The binder covers a surface of bacterial enoyl-CoA hydratase made of loops near the start of the target chain, the helices beside them and a helical stretch farther along. Aromatic and aliphatic side chains lie there among polar and charged ones. The binder is a nanobody, and both chains are numbered sequentially, without an antibody numbering scheme.

Target sequence: MRIATRSLKYGFPIARTLGNCLSAATLARLVGLLGEATVIDMLYTSRLIEADEALRIGLVNEVVEDHEAVVARSDALARQIAGHAPLTLRVTKELLRRLRHRLPVVDDDDLIGMVYTSADFKEGMAAFLEKRKPNWQGR

Starting nanobody: QVQLVESGGGLVQAGGSLRLSCAASGFTFGSGNFYWYRQAPGKEREWVAAIIVFFDITEYADSVKGRFTISRDNAKNTVYLQMNSLKPEDTAVYYCYVYIYDGYWGQGTQVTVSA

Predicted starting complex, target first:
Amino acid sequence: MRIATRSLKYGFPIARTLGNCLSAATLARLVGLLGEATVIDMLYTSRLIEADEALRIGLVNEVVEDHEAVVARSDALARQIAGHAPLTLRVTKELLRRLRHRLPVVDDDDLIGMVYTSADFKEGMAAFLEKRKPNWQGR
Amino acid sequence: QVQLVESGGGLVQAGGSLRLSCAASGFTFGSGNFYWYRQAPGKEREWVAAIIVFFDITEYADSVKGRFTISRDNAKNTVYLQMNSLKPEDTAVYYCYVYIYDGYWGQGTQVTVSA
């Protein structure tokens, strides 16, 4: 369950910022949640998704005004859930956990290693320290 | 201003434990995608662990899997790295990194593991 404020701005601007990558396991979870097209859009454009779009695409379940409202709504939701059958909730949670673990195992060591040893990763680091835009070279 | 302040580094003997903290400010903590990186002298900075707070997803480099645990405390706007079964090869400066729209690094904290 995810609740956001109207000020939400969220994304994965890794290609714009550090030049790092996400693991295959993380990508698989994000694709399962948002769909491949949305994940590609977020990762390739580095754009941030705002609250109304986040609700529309299923990134969040609910949008509220501010942090105080998030806390209040979270507490109310927890009390509502606490009044329901505990075994049903535990079994549902465990079955969802097992389903996530049945995703294909993908060896990504070569690709993660390529990114984290790249000149571009070093450039992402250097650009931050020098307060400038990175100059990506694709290597 | 986004700020990340690492703490908890120090000298420890092999087999020991340390817990690093990364206190974050200047942004909505739940929107942060946090990483721990480390850099030994004369070596490249390498990824250690990540937490995508919004989705509660954690990932670990193979070299630390089973020994290190990344976690958070939303009330304290803090990400932790619990390091157990430390080895001399874990000796490095450990850096916290976060991105929201832009990326930000902490100043780092030294971890030294003696044989």

All structures and effects described here come from computational prediction, not from measurement. Each trial is compared with the template, the best design up to that point.

The first trial is S31Y/F55P. The binder's Ser31, in CDR1, grazes target Leu8, Lys9 and Tyr10, while Phe55, in CDR2, nestles among target Arg2, Tyr10, Phe12, Leu30, Leu33 and Leu59. The pair is predicted to reduce binding greatly, and no reliable complex emerges. Proline would probably leave this largely hydrophobic pocket underfilled and constrain the loop, although Tyr31 may also contribute.

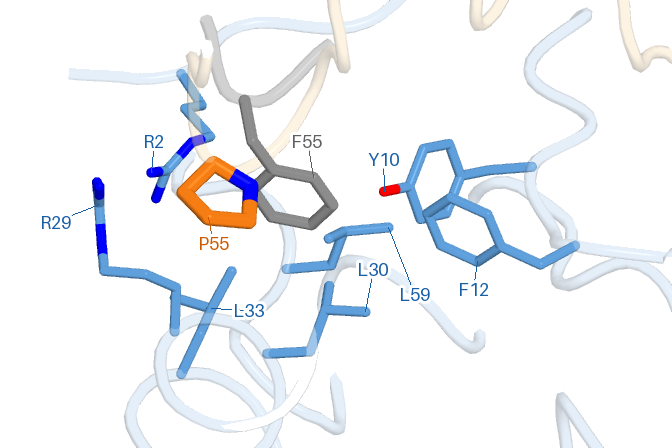
F55P beside target Tyr10, Phe12, Leu30 and Leu33, with the old side chain gray, the new one orange and target residues blue. In every panel, a dashed line is a polar contact in that particular model; the description keeps to bonds found in a majority of the models.

Y99R/Y101T alters CDR3, where Tyr99 rests on target Phe12, Pro13 and Ile14, and Tyr101 lies against target Arg16 and Leu48, its backbone hydrogen-bonded to Arg16. These edits may render the binder far less potent. The variant cannot be placed with confidence; one possible cause is the new positive charge near the target's Arg16.

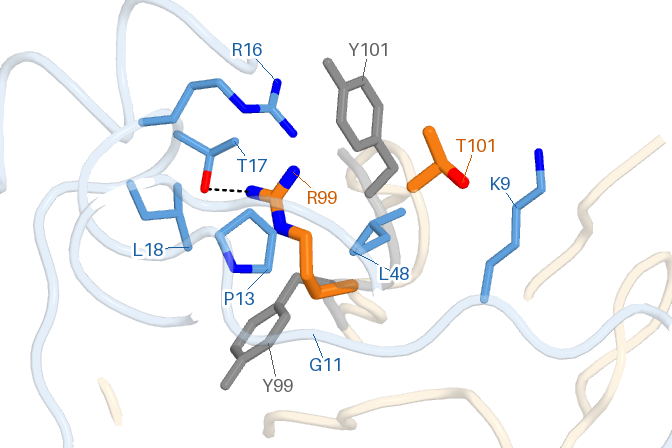
Y99R/Y101T with target Pro13, Arg16 and Leu48.

F55Y/E59L adds a hydroxyl to the binder's pocket-filling Phe55 and replaces Glu59, also in CDR2, which hydrogen-bonds to target Ser23 and Thr26. With both in the sequence, predicted affinity is much lower, and the binding mode is uncertain. Burying a hydroxyl among leucines could be costly, as could losing the glutamate's hydrogen bonds.

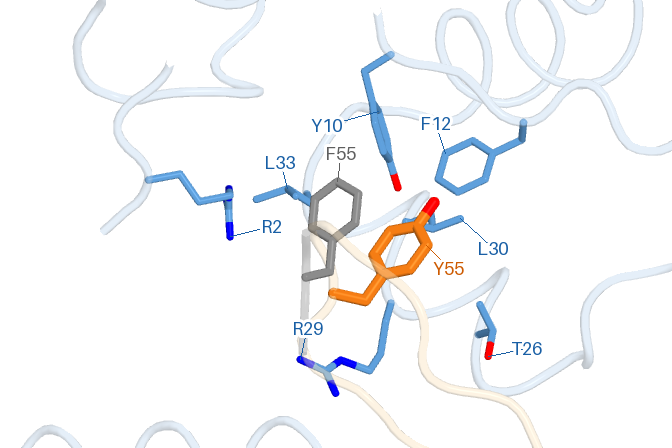
F55Y, laid onto the earlier design's pose, with target Phe12, Leu30 and Leu33.

N33D/F55L puts leucine at the same pocket position and a charge on CDR1's Asn33, which hydrogen-bonds to target Tyr10. The modelled effect is strongly detrimental, with no dependable pose. Leucine is hydrophobic but may lack the reach and flat face of a ring, though the aspartate could equally be responsible.

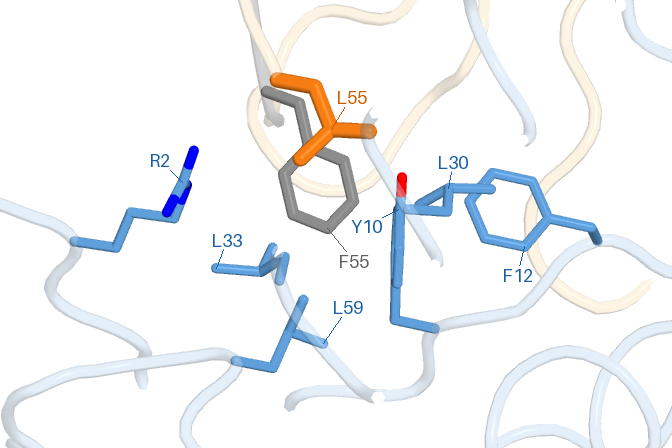
F55L with target Tyr10, Phe12, Leu30 and Leu59.

Y35Q replaces a CDR1 tyrosine that hydrogen-bonds to target Asn20. The prediction is enhanced binding, and the variant becomes the template. Gln35 only brushes target Asn20 and Tyr116, so the contacts do not explain the gain, but the tyrosine's hydrogen bond appears dispensable.

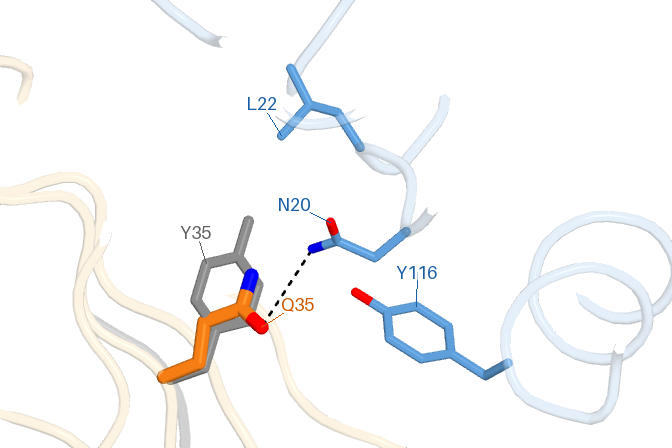
Y35Q with target Asn20, Leu22 and Tyr116.

Y99W/G103S enlarges two CDR3 residues: Tyr99, on target Phe12, Pro13 and Ile14, and Gly103, which skims target Thr17 and Phe128. In the model, the pair makes the binder less potent. Trp99 retains only Pro13 and Ile14, and Ser103 meets Phe128. Elsewhere, the binder's Tyr37 leaves target Leu18, while its Tyr101 and Asp102 lose their packing and salt bridge, respectively, with target Arg16. The added bulk may displace the loop.

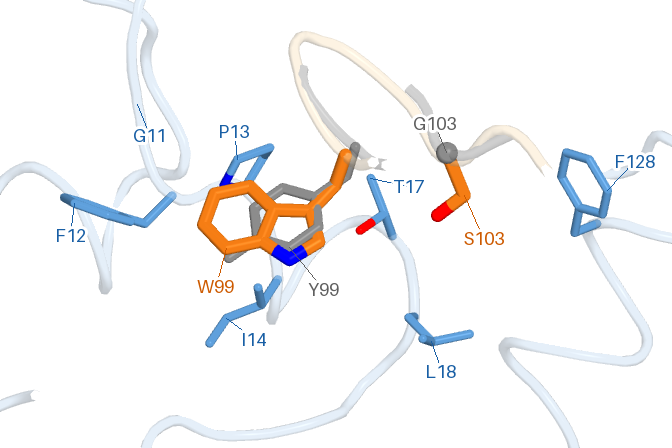
Y99W/G103S with target Pro13, Ile14, Thr17 and Phe128.

S31M lengthens the binder's Ser31, which makes only glancing contact with target Leu8, Lys9 and Tyr10. With methionine in place, expected affinity is about the same, and the edit is not kept. Met31 does settle against Leu8 and Tyr10, which suggests that extra packing at this edge is worth little.

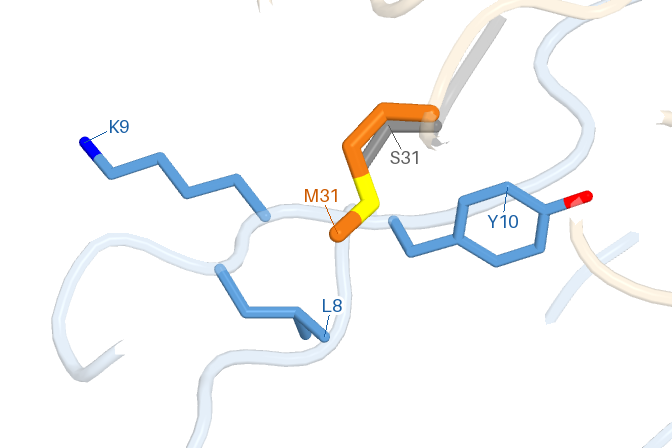
S31M with target Leu8, Lys9 and Tyr10.

I52K/Y97R introduces positive charges at CDR2's Ile52, which touches target Phe12, and CDR3's Tyr97, which touches target Leu18. The computed effect on binding is severely unfavorable. No convincing complex forms, plausibly because these nonpolar partners cannot compensate a charged group for the water it gives up.

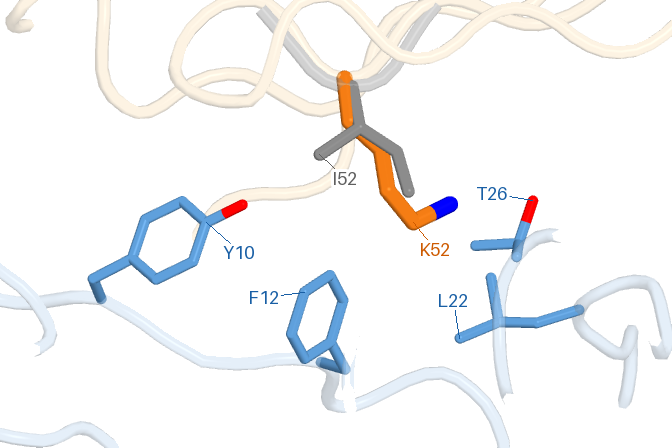
I52K, laid onto the earlier design's pose, with target Phe12, Leu22 and Thr26.

S31G/Y97E removes the lightly engaged side chain of the binder's Ser31 and gives Tyr97, the partner of target Leu18, a negative charge. The pair is predicted to weaken binding sharply and yields no trustworthy pose. Position 97 may need to stay uncharged or aromatic, although neither charge is tested alone and glycine could loosen CDR1.

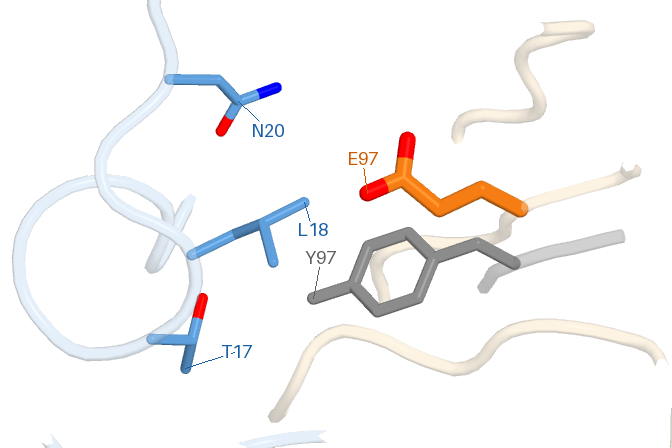
Y97E with target Thr17, Leu18 and Asn20.

Y101H shrinks the binder ring that lies against target Arg16 and Leu48. It leaves the modelled binder about equally potent, and the template stands. His101 keeps the backbone hydrogen bond to Arg16 and the Leu48 contact, so the lost packing against the arginine seems to matter little.

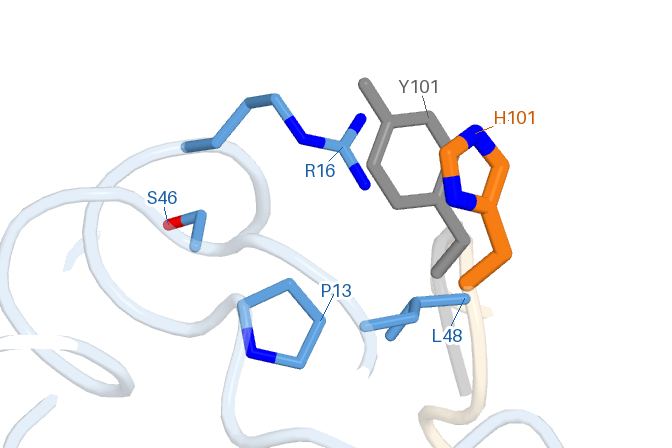
Y101H with target Pro13, Arg16 and Leu48.

Y99I substitutes a branched aliphatic chain for the binder's tyrosine over target Phe12, Pro13 and Ile14. Predicted affinity is essentially unchanged, and the edit is set aside. Ile99 keeps Pro13 and Ile14 and trades Phe12 for target Thr17, implying that a ring is unnecessary here.

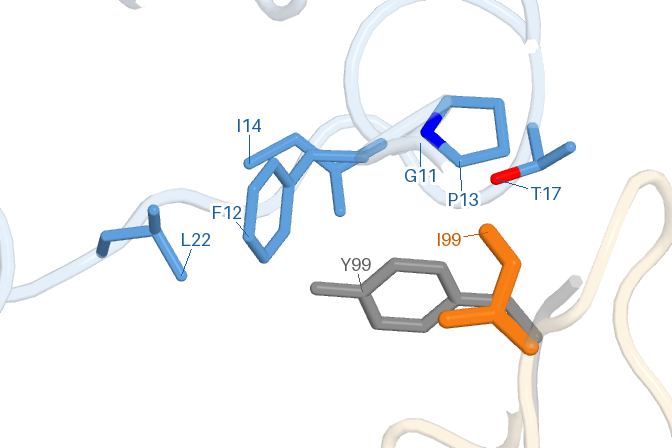
Y99I with target Phe12, Pro13, Ile14 and Thr17.

Q35W/Y99Q changes the binder's Gln35, in faint contact with target Asn20 and Tyr116, together with Tyr99, still on target Phe12, Pro13 and Ile14. The computed effect is favorable, and both edits enter the template. Trp35 lies against target Ile14 and Asn20, while Gln99 keeps Pro13 and Ile14 and hydrogen-bonds to target Thr17 and Asn20. The binder's Tyr37 gains hydrogen bonds to target Asn20 and Tyr116, and its Asn33 packs against target Tyr10. Moving the ring may fill the space better while letting an amide reach polar partners, but the two contributions cannot be separated.

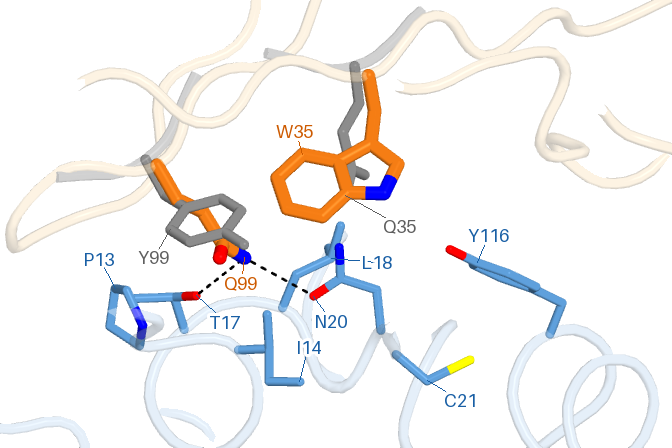
Q35W/Y99Q with target Ile14, Thr17 and Asn20.

F54V/Y101F shortens CDR2's Phe54, which spans target Arg2, Tyr10, Leu59 and Val60, and removes the hydroxyl from the binder's Tyr101, beside target Arg16 and Leu48. The prediction is much weaker binding. Phe101 preserves the tyrosine's contacts, whereas Val54 reaches only Tyr10. The binder's Phe55 also loses target Phe12, and its Trp35 shifts from target Asn20 to Leu22. The missing ring at 54 is the likelier cause, though it is not isolated.

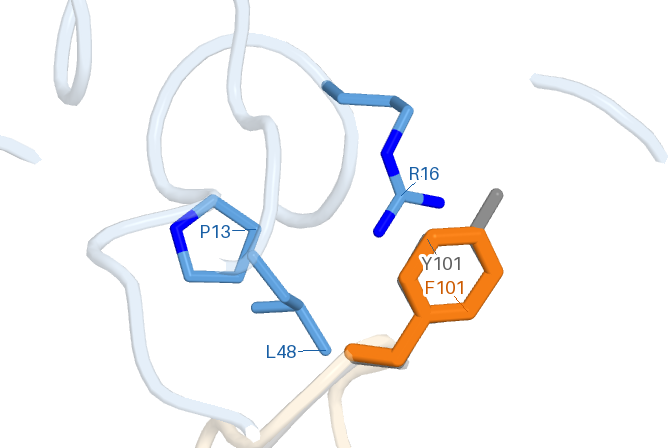
Y101F with target Pro13, Arg16 and Leu48.

N33S/Y101E shortens the binder's Asn33, which now contacts target Tyr10 and Phe12 and hydrogen-bonds to Tyr10 and the Gly11 backbone, and makes Tyr101 acidic beside target Arg16 and Leu48. The pair may render the binder more potent, and it is carried forward. Ser33 has only slight contact with Tyr10 and Phe12, while Glu101 keeps the backbone bond to Arg16 and the Leu48 contact. The binder's Trp35 exchanges target Ile14 and Asn20 for Leu22, and its Gln99 packs against Thr17 but loses its bond to Asn20. Attraction between Glu101 and Arg16 might help, but they form no salt bridge, and the contacts leave the gain unexplained.

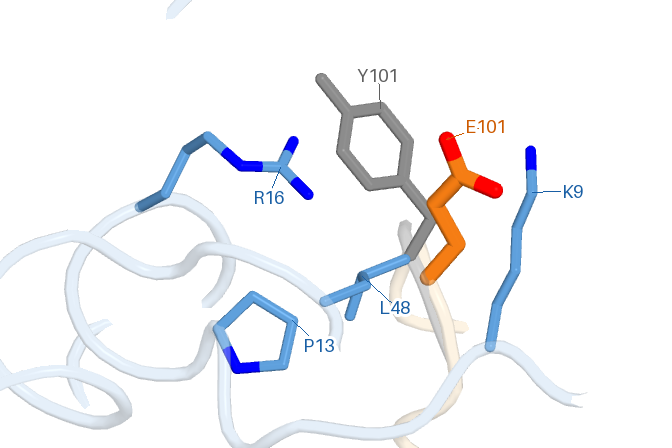
Y101E with target Lys9, Pro13, Arg16 and Leu48.

E59D shortens the binder's Glu59, which leans on target Ser23 and hydrogen-bonds to both Ser23 and Thr26. With aspartate in the sequence, predicted affinity is higher, and the template is updated. Asp59 bonds only to Ser23, but the binder's Phe55, Ile57 and Tyr104 now reach target Leu34, Leu30 and Phe128, respectively. The shorter acid probably lets the surfaces sit closer together.

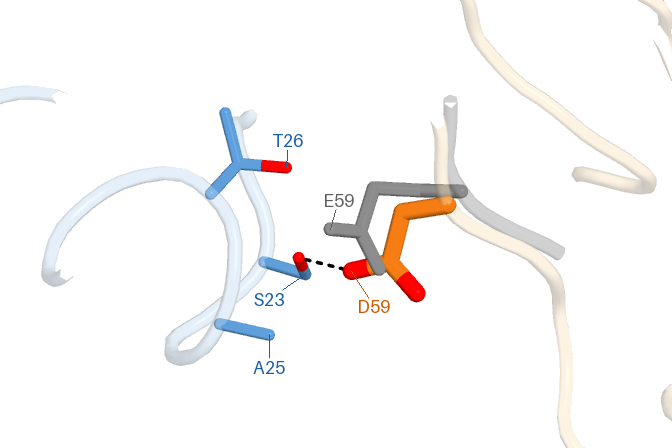
E59D with target Ser23, Ala25 and Thr26.

F55Y, now alone, modifies the binder ring surrounded by target Arg2, Tyr10, Phe12, Leu30, Leu33, Leu34 and Leu59. The modelled effect is strongly detrimental, and no credible pose remains. Because a hydroxyl is the only difference, the pocket appears too tight or too nonpolar to accept it.

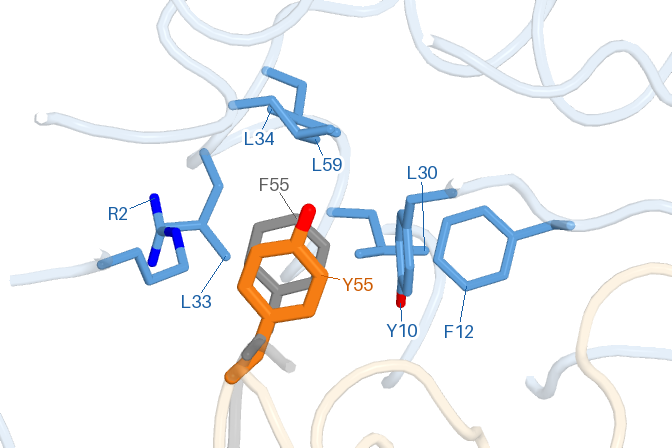
F55Y, laid onto the earlier design's pose, with target Phe12, Leu30, Leu33 and Leu34.

The best design overall carries N33S/Y35W/E59D/Y99Q/Y101E. Its interface is modelled with confidence, and it is predicted to bind far better than the starting nanobody.

Final sequence: QVQLVESGGGLVQAGGSLRLSCAASGFTFGSGSFWWYRQAPGKEREWVAAIIVFFDITDYADSVKGRFTISRDNAKNTVYLQMNSLKPEDTAVYYCYVQIEDGYWGQGTQVTVSA

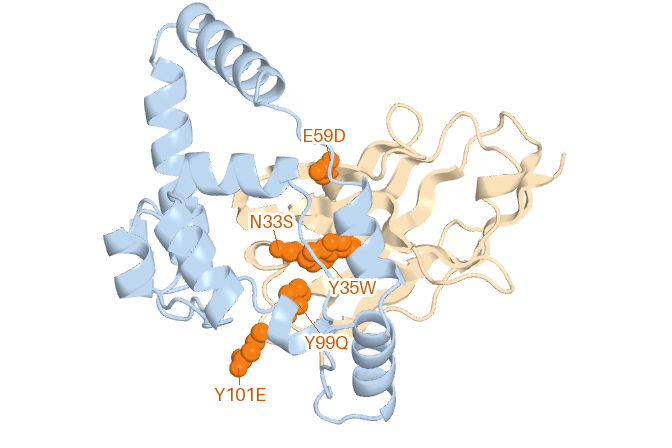
The final complex, with the target pale blue, the binder pale orange and side chains that differ from the start as orange spheres.

The predictions favor a binder anchored by hydrophobic CDR2 residues. Phenylalanine at 55 has the clearest support, since every variant that replaces it fares far worse. Paired edits also argue for keeping Phe54 over target Leu59 and Val60, Ile52 against target Phe12, and Tyr97 against target Leu18. The binder's framework residues Tyr37, Glu44, Arg45, Trp47 and Trp105 cover the target's helical stretch from Ile112 to Phe128, although no trial edits them.

Around these anchors, the predictions favor a short acid at binder position 59 facing target Ser23, and tryptophan at 35 together with glutamine at 99 near target Asn20 and Thr17. Serine at 33 with glutamate at 101 is also preferred, keeping the backbone hydrogen bond to target Arg16 and the salt bridge that the binder's Asp102 makes with it. Methionine at 31 offers no expected benefit. The changes to avoid are a hydroxyl on the ring at 55 and, more tentatively, smaller side chains at 54 or 55, charges at 52 or 97, arginine at 99, and added bulk at 99 and 103 together.